# Designing a minibinder against ribosomal protein uS7

The surface this binder covers is mostly the C-terminal helix and tail of small ribosomal subunit protein uS7 from Herminiimonas arsenicoxydans, plus a neighbouring strand. It runs from charged side chains, past exposed alanines, to a cluster of phenylalanines.

Target sequence: MPRRREVPKRDILPDPKFGNVDVAKFVNVLMLSGKKSVAENIIYGAFEHIQTKSGKDPLEVFTAAILNCKPLVEVKSRRVGGANYQVPVEVRPVRRMALSMRWLREAANKRSEKSMPQRLAGELLEAAESRGGAMKKRDEVHRMAEANKAFSHFRF

Starting binder, 90 residues: ESPAEVKKKQRKEDFRVIIDYVRFIRNEKRDELLEEMKKSDSKFLQFLVKQIEAGGEVTDEALEELVELLNKLSVEEKEEAARYVKLLIQ

Predicted structure:
Amino acid sequence: MPRRREVPKRDILPDPKFGNVDVAKFVNVLMLSGKKSVAENIIYGAFEHIQTKSGKDPLEVFTAAILNCKPLVEVKSRRVGGANYQVPVEVRPVRRMALSMRWLREAANKRSEKSMPQRLAGELLEAAESRGGAMKKRDEVHRMAEANKAFSHFRF
Amino acid sequence: ESPAEVKKKQRKEDFRVIIDYVRFIRNEKRDELLEEMKKSDSKFLQFLVKQIEAGGEVTDEALEELVELLNKLSVEEKEEAARYVKLLIQ
Repeated sequence: MPRRREVPKRDILPDPKFGNVDVAKFVNVLMLSGKKSVAENIIYGAFEHIQTKSGKDPLEVFTAAILNCKPLVEVKSRRVGGANYQVPVEVRPVRRMALSMRWLREAANKRSEKSMPQRLAGELLEAAESRGGAMKKRDEVHRMAEANKAFSHFRF
Repeated sequence: ESPAEVKKKQRKEDFRVIIDYVRFIRNEKRDELLEEMKKSDSKFLQFLVKQIEAGGEVTDEALEELVELLNKLSVEEKEEAARYVKLLIQ
């Protein structure tokens, strides 16, 4: 009988087209109804649009976009006495990746292009250049952390 | 640089960060809070609101004035100011 205490860490197999673990992770982020093939068509279609419109390597654009959108700090609510305070905390690396991918998906969903592959391609290209909705979200999170850090110096 | 100069620079930077944040992120209660602060007897709160509502860069002179006004506040006035700033940055 296998022991329940040895739970294997869930390894994510690399994506079938590029052999890339991060692409595979992003496919999981894109899965809205559990349909992996639909999510794969979205990201691979986005990569085709990136290649066609920019001439850039889609995997390099994707990697840069994720890296740029990773937050370093965020705020976490903490109760001190009877009051809630927003406390700046460092974001753990696993969570940085998860937040970056989530924000890229959410920002792509809000774009005006006709299809999700086109929306995702546009967002990834902008994020790779430190622009776009996901970058705006990352910057907002950092500014909130900075404001709450500055406020901590005023707590008399 | 002396320790006092380092502390003054930190306070000026803290004000710049807070003012820029309040200008950029407009929470639901921002305008209501700014109106309450304008009605306060606190010259610090009145001047802070002026800086939040002003256009353009916050000048070094304005930041120095904010530090000077802060240093003149009583304990009660500092507690009032901290409550408003906390609400503005939520």

All structures and outcomes here come from computation, with no assay behind them. Mutations are always in the binder, and residues numbered 140 or above always belong to the target.

## The target's helix and neighbouring strand

From what the model says, F24L+E79A+I89S likely diminishes binding sharply. In the starting binder, Phe24 rests against Glu140 and Arg143, Ile89 against Ala147, Asn148 and Phe151, and Glu79 only grazes Phe156. The mutant has no reliable bound structure. Lost nonpolar surface is a plausible cause, but no single mutation can be blamed.

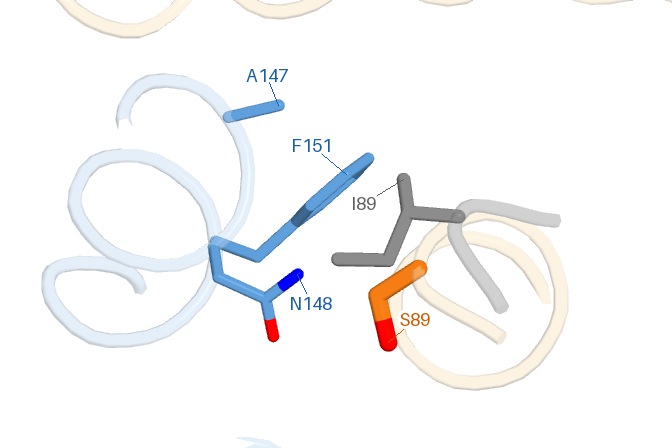
I89S beside the target's Ala147, Asn148 and Phe151, with the old side chain gray, the new one orange and target residues blue. These views use one predicted model apiece and draw its polar contacts as dashes; the discussion ignores those that don't recur across predictions.

F15S+Y21F+K86Y is predicted to be detrimental to binding. The binder's Ser15 loses the contact with Phe154, which its Phe44 now touches, while Phe21 keeps the tyrosine's partners. Its Tyr86 retains a hydrogen bond to the backbone of the target's Asn84 but leaves the target's Tyr85. Any of these mutations could contribute.

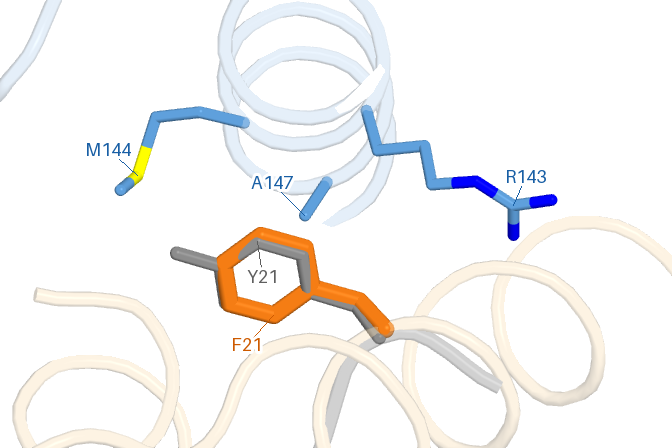
Y21F with the target's Arg143, Met144 and Ala147.

When K86A is introduced alone, predicted binding improves. The lysine hydrogen-bonds to the backbone of the target's Asn84 and lies against its Tyr85 and Phe151, whereas alanine keeps only Phe151. The contacts don't explain the gain, though confining a long, charged side chain may cost more than it returns. This becomes the best design so far.

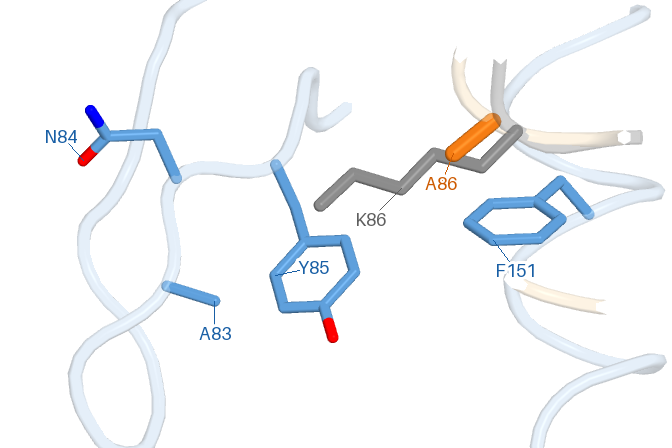
K86A near the target's Asn84, Tyr85 and Phe151.

Introducing I89R is expected to lower binding greatly. Arginine still touches Phe151 and hydrogen-bonds to Asn148, but the binder's Tyr21 loses Arg143 and its Ala86 loses Phe151 as contacts rearrange. A long, charged group probably sits poorly where a compact hydrophobic one fits.

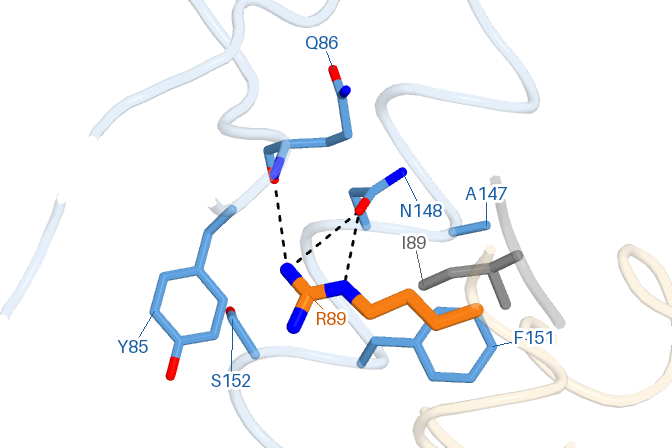
I89R with the target's Ala147, Asn148 and Phe151.

For the I25Y+V85I+I89L mutant, predicted binding stays about the same. On the binder, Tyr25 newly reaches Glu140 and Arg143, and Leu89 adds Ala147. However, Ile85 lacks the valine's contact with Phe154, and Phe24 loses Arg143. Gains and losses may cancel, and these mutations are not carried forward.

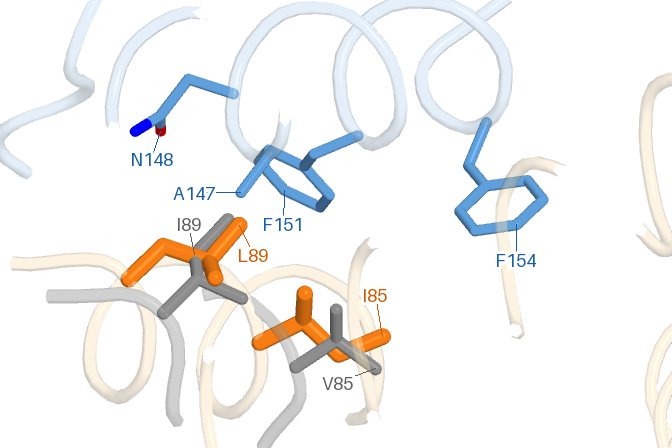
I89L and V85I with the target's Ala147, Asn148, Phe151 and Phe154.

## Around Ala147, Phe151 and the tail

Relative to the best design so far, V17I+A82I+I89L makes a better predicted binder. The binder's Ile17 adds Ala147 to the valine's Glu146 and Ala150, and its Ile82 reaches Arg155 as well as Phe151. Its Leu89 gains Ala147 and a backbone hydrogen bond to Asn148. Fuller coverage of the small Ala147 may help, though the credit can't be divided here. All three are kept.

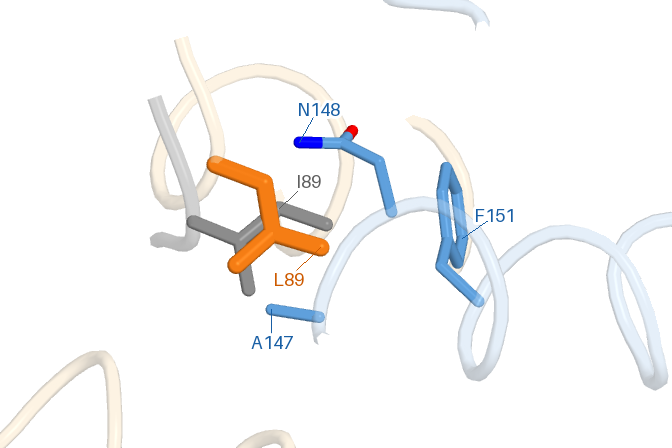
I89L against the target's Ala147, Asn148 and Phe151.

According to the model, R11Y+I82D+Q90S likely enhances binding. The binder's Tyr11 replaces arginine against Phe154, offering an aromatic partner. Its Asp82 keeps Phe151 and Arg155 and adds Phe156, while Ser90, like the glutamine, only skims the target. A negative charge may suit the neighbourhood of Arg155, although no salt bridge is seen and no mutation is isolated. This is now the best design so far.

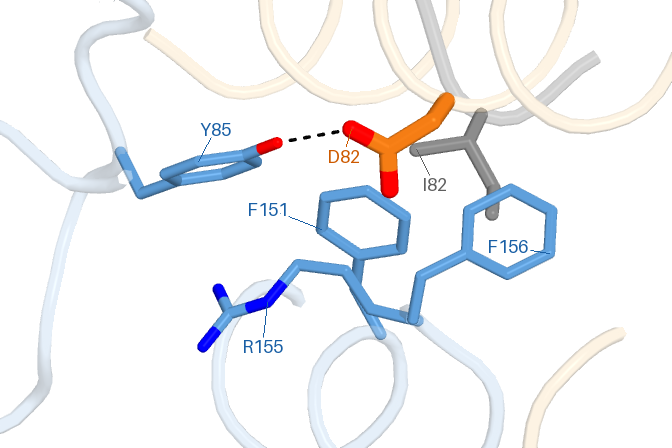
I82D among the target's Phe151, Arg155 and Phe156.

For predicted binding, the reversion L89I is detrimental. Isoleucine keeps Asn148 and Phe151 as neighbours but gives up Ala147 and the backbone hydrogen bond. This isolates the benefit of leucine in this design. The two are isomers, so shape is the likely reason: leucine branches farther from the backbone.

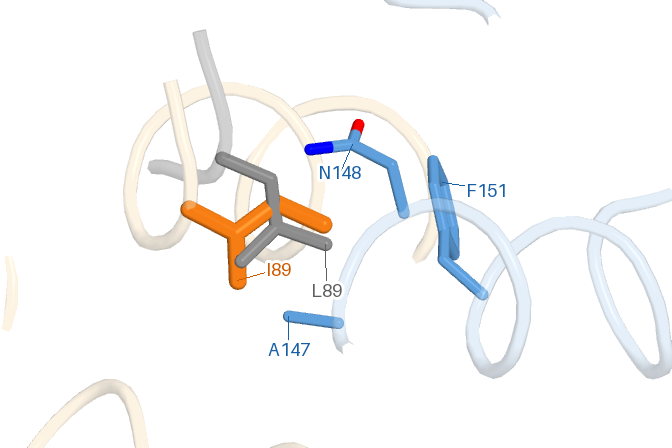
L89I with the target's Ala147, Asn148 and Phe151.

When I17K goes into the best design so far, modelled binding is severely weakened. Lysine forms a salt bridge with Glu146 and still touches Ala150, but it leaves Ala147. An exposed ion pair competes with water, and here it apparently cannot replace snug hydrophobic packing.

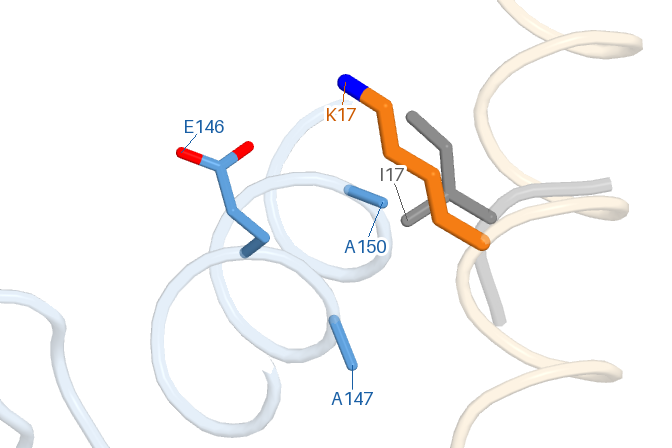
I17K beside the target's Glu146, Ala147 and Ala150.

Introducing F24M+L89Y+S90A is predicted to lower binding drastically, and no trustworthy complex emerges. The binder gives up its ring against Glu140 and Arg143, and a bulky tyrosine replaces the leucine at Ala147, Asn148 and Phe151. Crowding is possible, but the other mutations may matter too.

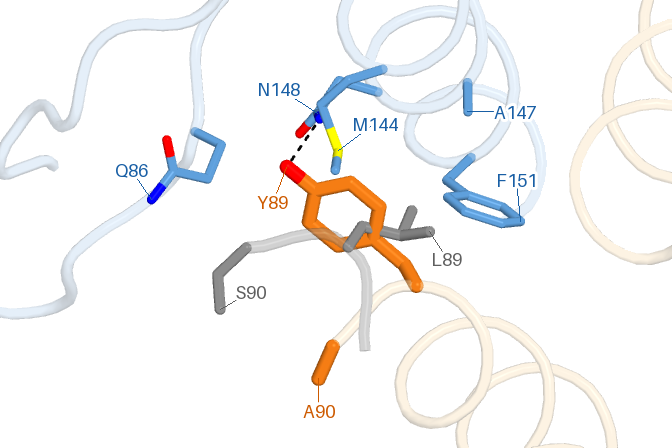
L89Y and S90A near the target's Gln86, Met144, Ala147, Asn148 and Phe151.

## Along the binder's first helix

For the Y21F mutant, the model suggests that binding deteriorates. Phenylalanine lies against Arg143, Met144 and Ala147 just as tyrosine does, so the contacts don't explain the loss. The hydroxyl may suit this partly polar surroundings, and its removal may also have contributed to the F15S+Y21F+K86Y result.

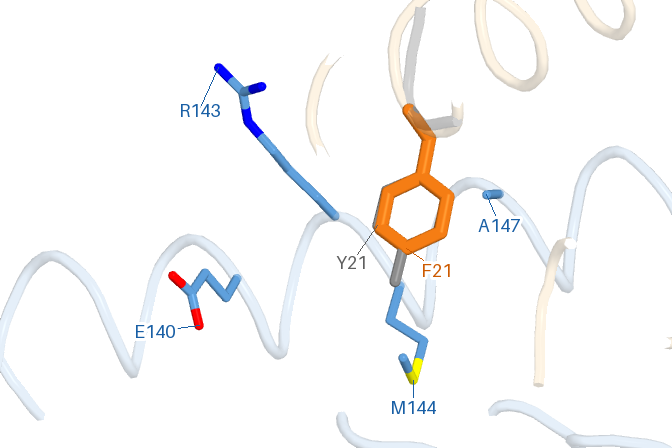
Y21F with the target's Glu140, Arg143, Met144 and Ala147.

Compared with the best design so far, I18W+Y21L+K78M gives a much poorer predicted binder. Beforehand, the binder's Ile18 sits against Ala150, Phe151 and Phe154, Tyr21 covers Arg143, Met144 and Ala147, and Lys78 meets Phe156. The mutant cannot be placed with confidence. Tryptophan may be too large and leucine too small, but neither is tested alone.

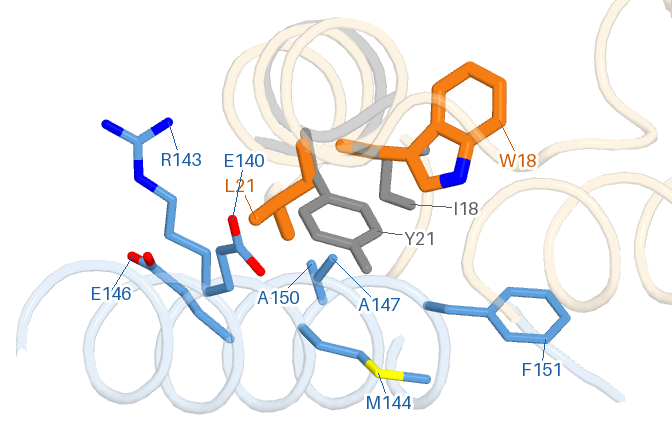
Y21L and I18W laid onto the earlier design's pose, near the target's Arg143, Met144, Ala147, Ala150 and Phe151.

The model indicates that I17M likely diminishes binding a great deal. The isoleucine's fit against Glu146, Ala147 and Ala150 gives way to no dependable pose. Methionine is hydrophobic, so that property alone seems insufficient. Valine and isoleucine are both compact and branched, whereas methionine and lysine are long and flexible.

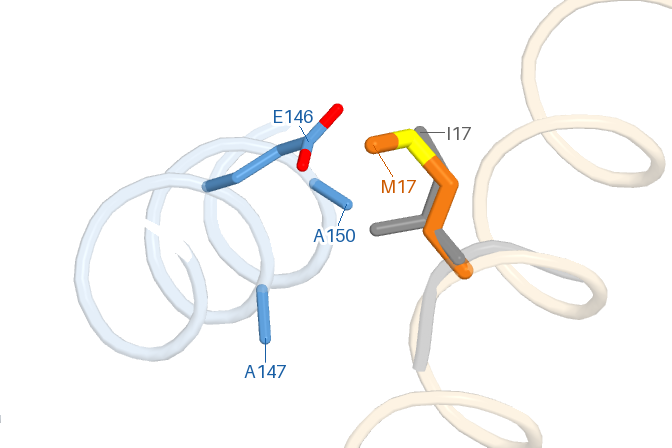
I17M laid onto the earlier design's pose, beside the target's Glu146, Ala147 and Ala150.

D14N+I17K+S90Q is computed to be highly detrimental, again leaving the bound structure uncertain. The binder's Asp14 normally hydrogen-bonds to His153 and touches Ala150 and Phe154. Since I17K is very damaging alone, this mutant says little about the other two mutations.

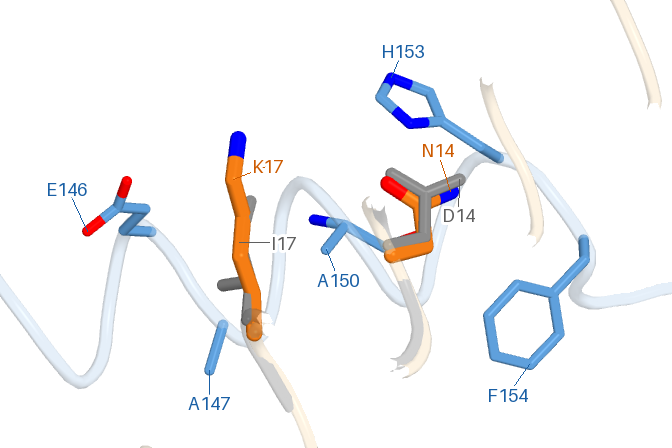
D14N and I17K laid onto the earlier design's pose, with the target's Glu146, Ala147, Ala150, His153 and Phe154.

## The edges and centre of the patch

With L70M+D82Y+S90Q in the best design so far, predicted binding is weakened. The binder's Met70 keeps Phe154, and its Gln90 gains a hydrogen bond to the backbone of the target's Asn84. Its Tyr82 holds Phe151 but loses Arg155 and Phe156. That reduced hold on the tail is a plausible, unproven cause.

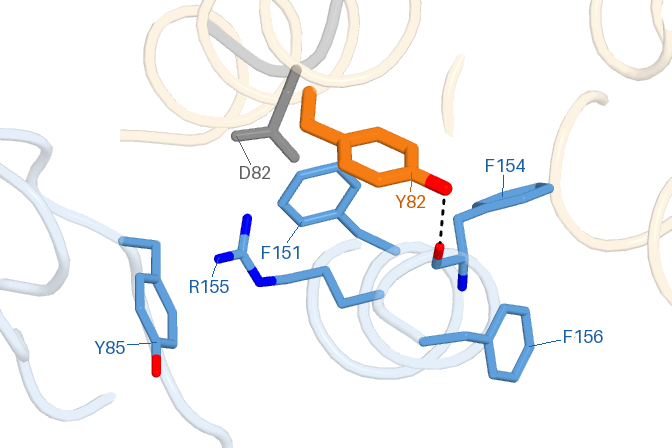
D82Y with the target's Phe151, Arg155 and Phe156.

Introducing D14A+F24K+E64D should lower binding, the model predicts. The binder's Ala14 keeps Ala150 and Phe154 but loses His153, hydrogen bond included. Its Lys24 trades packing against Glu140 and Arg143 for a positive charge close to that arginine. Either could hurt, while binder position 64 has no consistent target contact before or after.

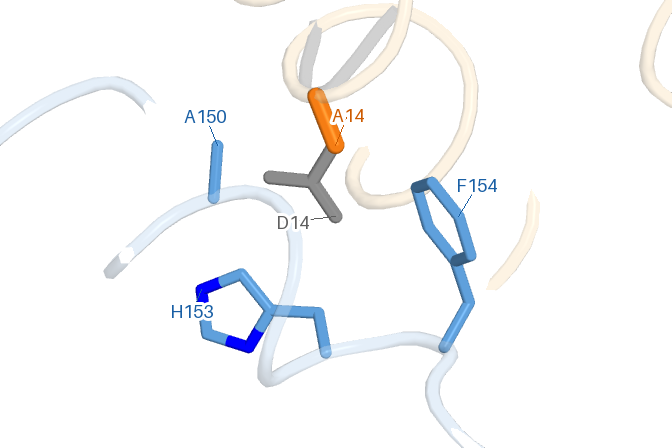
D14A beside the target's Ala150, His153 and Phe154.

For the Y21L+A86V+L89W mutant, predicted binding deteriorates steeply, with no credible docked structure. The binder loses its ring over Met144 and gains bulk both beside the target's Tyr85 and at the leucine's site by Ala147 and Phe151. A poor fit could arise at any of these places.

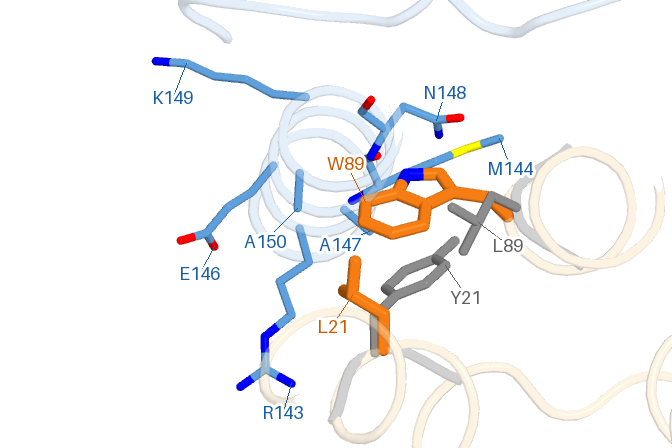
L89W and Y21L laid onto the earlier design's pose, near the target's Arg143, Met144, Ala147 and Asn148.

Relative to the best design so far, L89S makes a far poorer predicted binder. No convincing pose remains once serine replaces the leucine against Ala147, Asn148 and Phe151. Serine is probably too small and polar to cover this surface, which could also account for the F24L+E79A+I89S result.

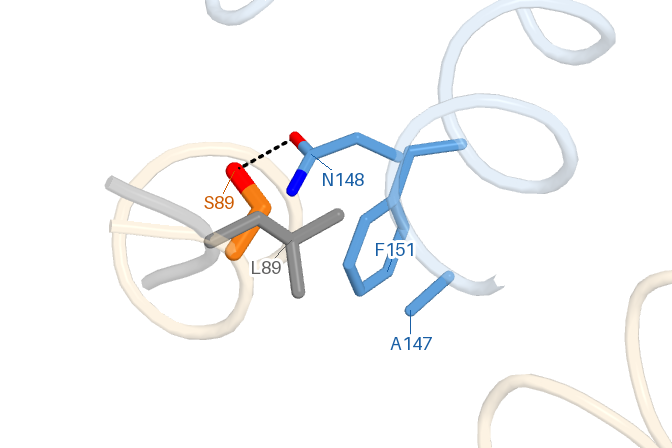
L89S with the target's Ala147, Asn148 and Phe151.

## What this target wants from a binder

The best design overall carries R11Y+V17I+A82D+K86A+I89L+Q90S. It is predicted to bind far better than the start, with a confidently modelled interface.

Final binder: ESPAEVKKKQYKEDFRIIIDYVRFIRNEKRDELLEEMKKSDSKFLQFLVKQIEAGGEVTDEALEELVELLNKLSVEEKEEADRYVALLLS

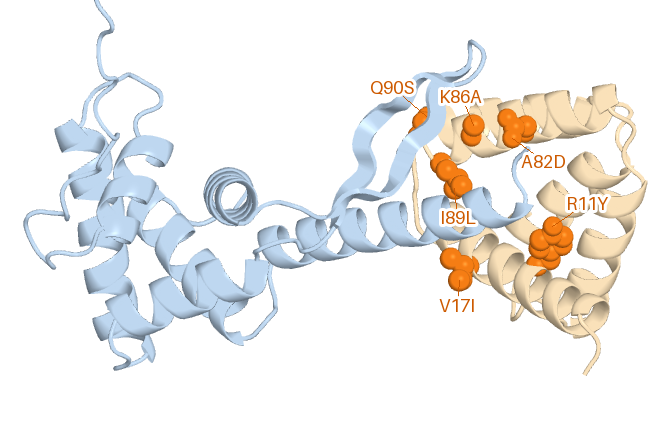
The whole final complex, with the target pale blue, the binder pale orange and side chains that differ from the start as orange spheres.

The predictions favor a close fit around the target's Ala147, Ala150 and Phe151. On the binder, that means compact, branched isoleucine at 17, leucine over isoleucine at 89, tyrosine over phenylalanine at 21, and small alanine over lysine at 86. Single mutations support the importance of each of these positions.

The evidence elsewhere comes from combined mutations and modelled contacts. It favors keeping the binder's Asp14 at His153, Phe24 against Glu140 and Arg143, and Asp82 by Arg155 and Phe156. The binder's Tyr11, Phe15, Ile18, Leu70, Lys78 and Val85 complete the packing against the target's phenylalanines.

The predictions disfavor long, flexible side chains at binder position 17 and charged or small polar ones at 89. Large aromatics at 89 and lysine at 24 are also suspect, though neither is tested alone. Above all, they argue against trading well-fitted hydrophobic packing for a new salt bridge or hydrogen bond.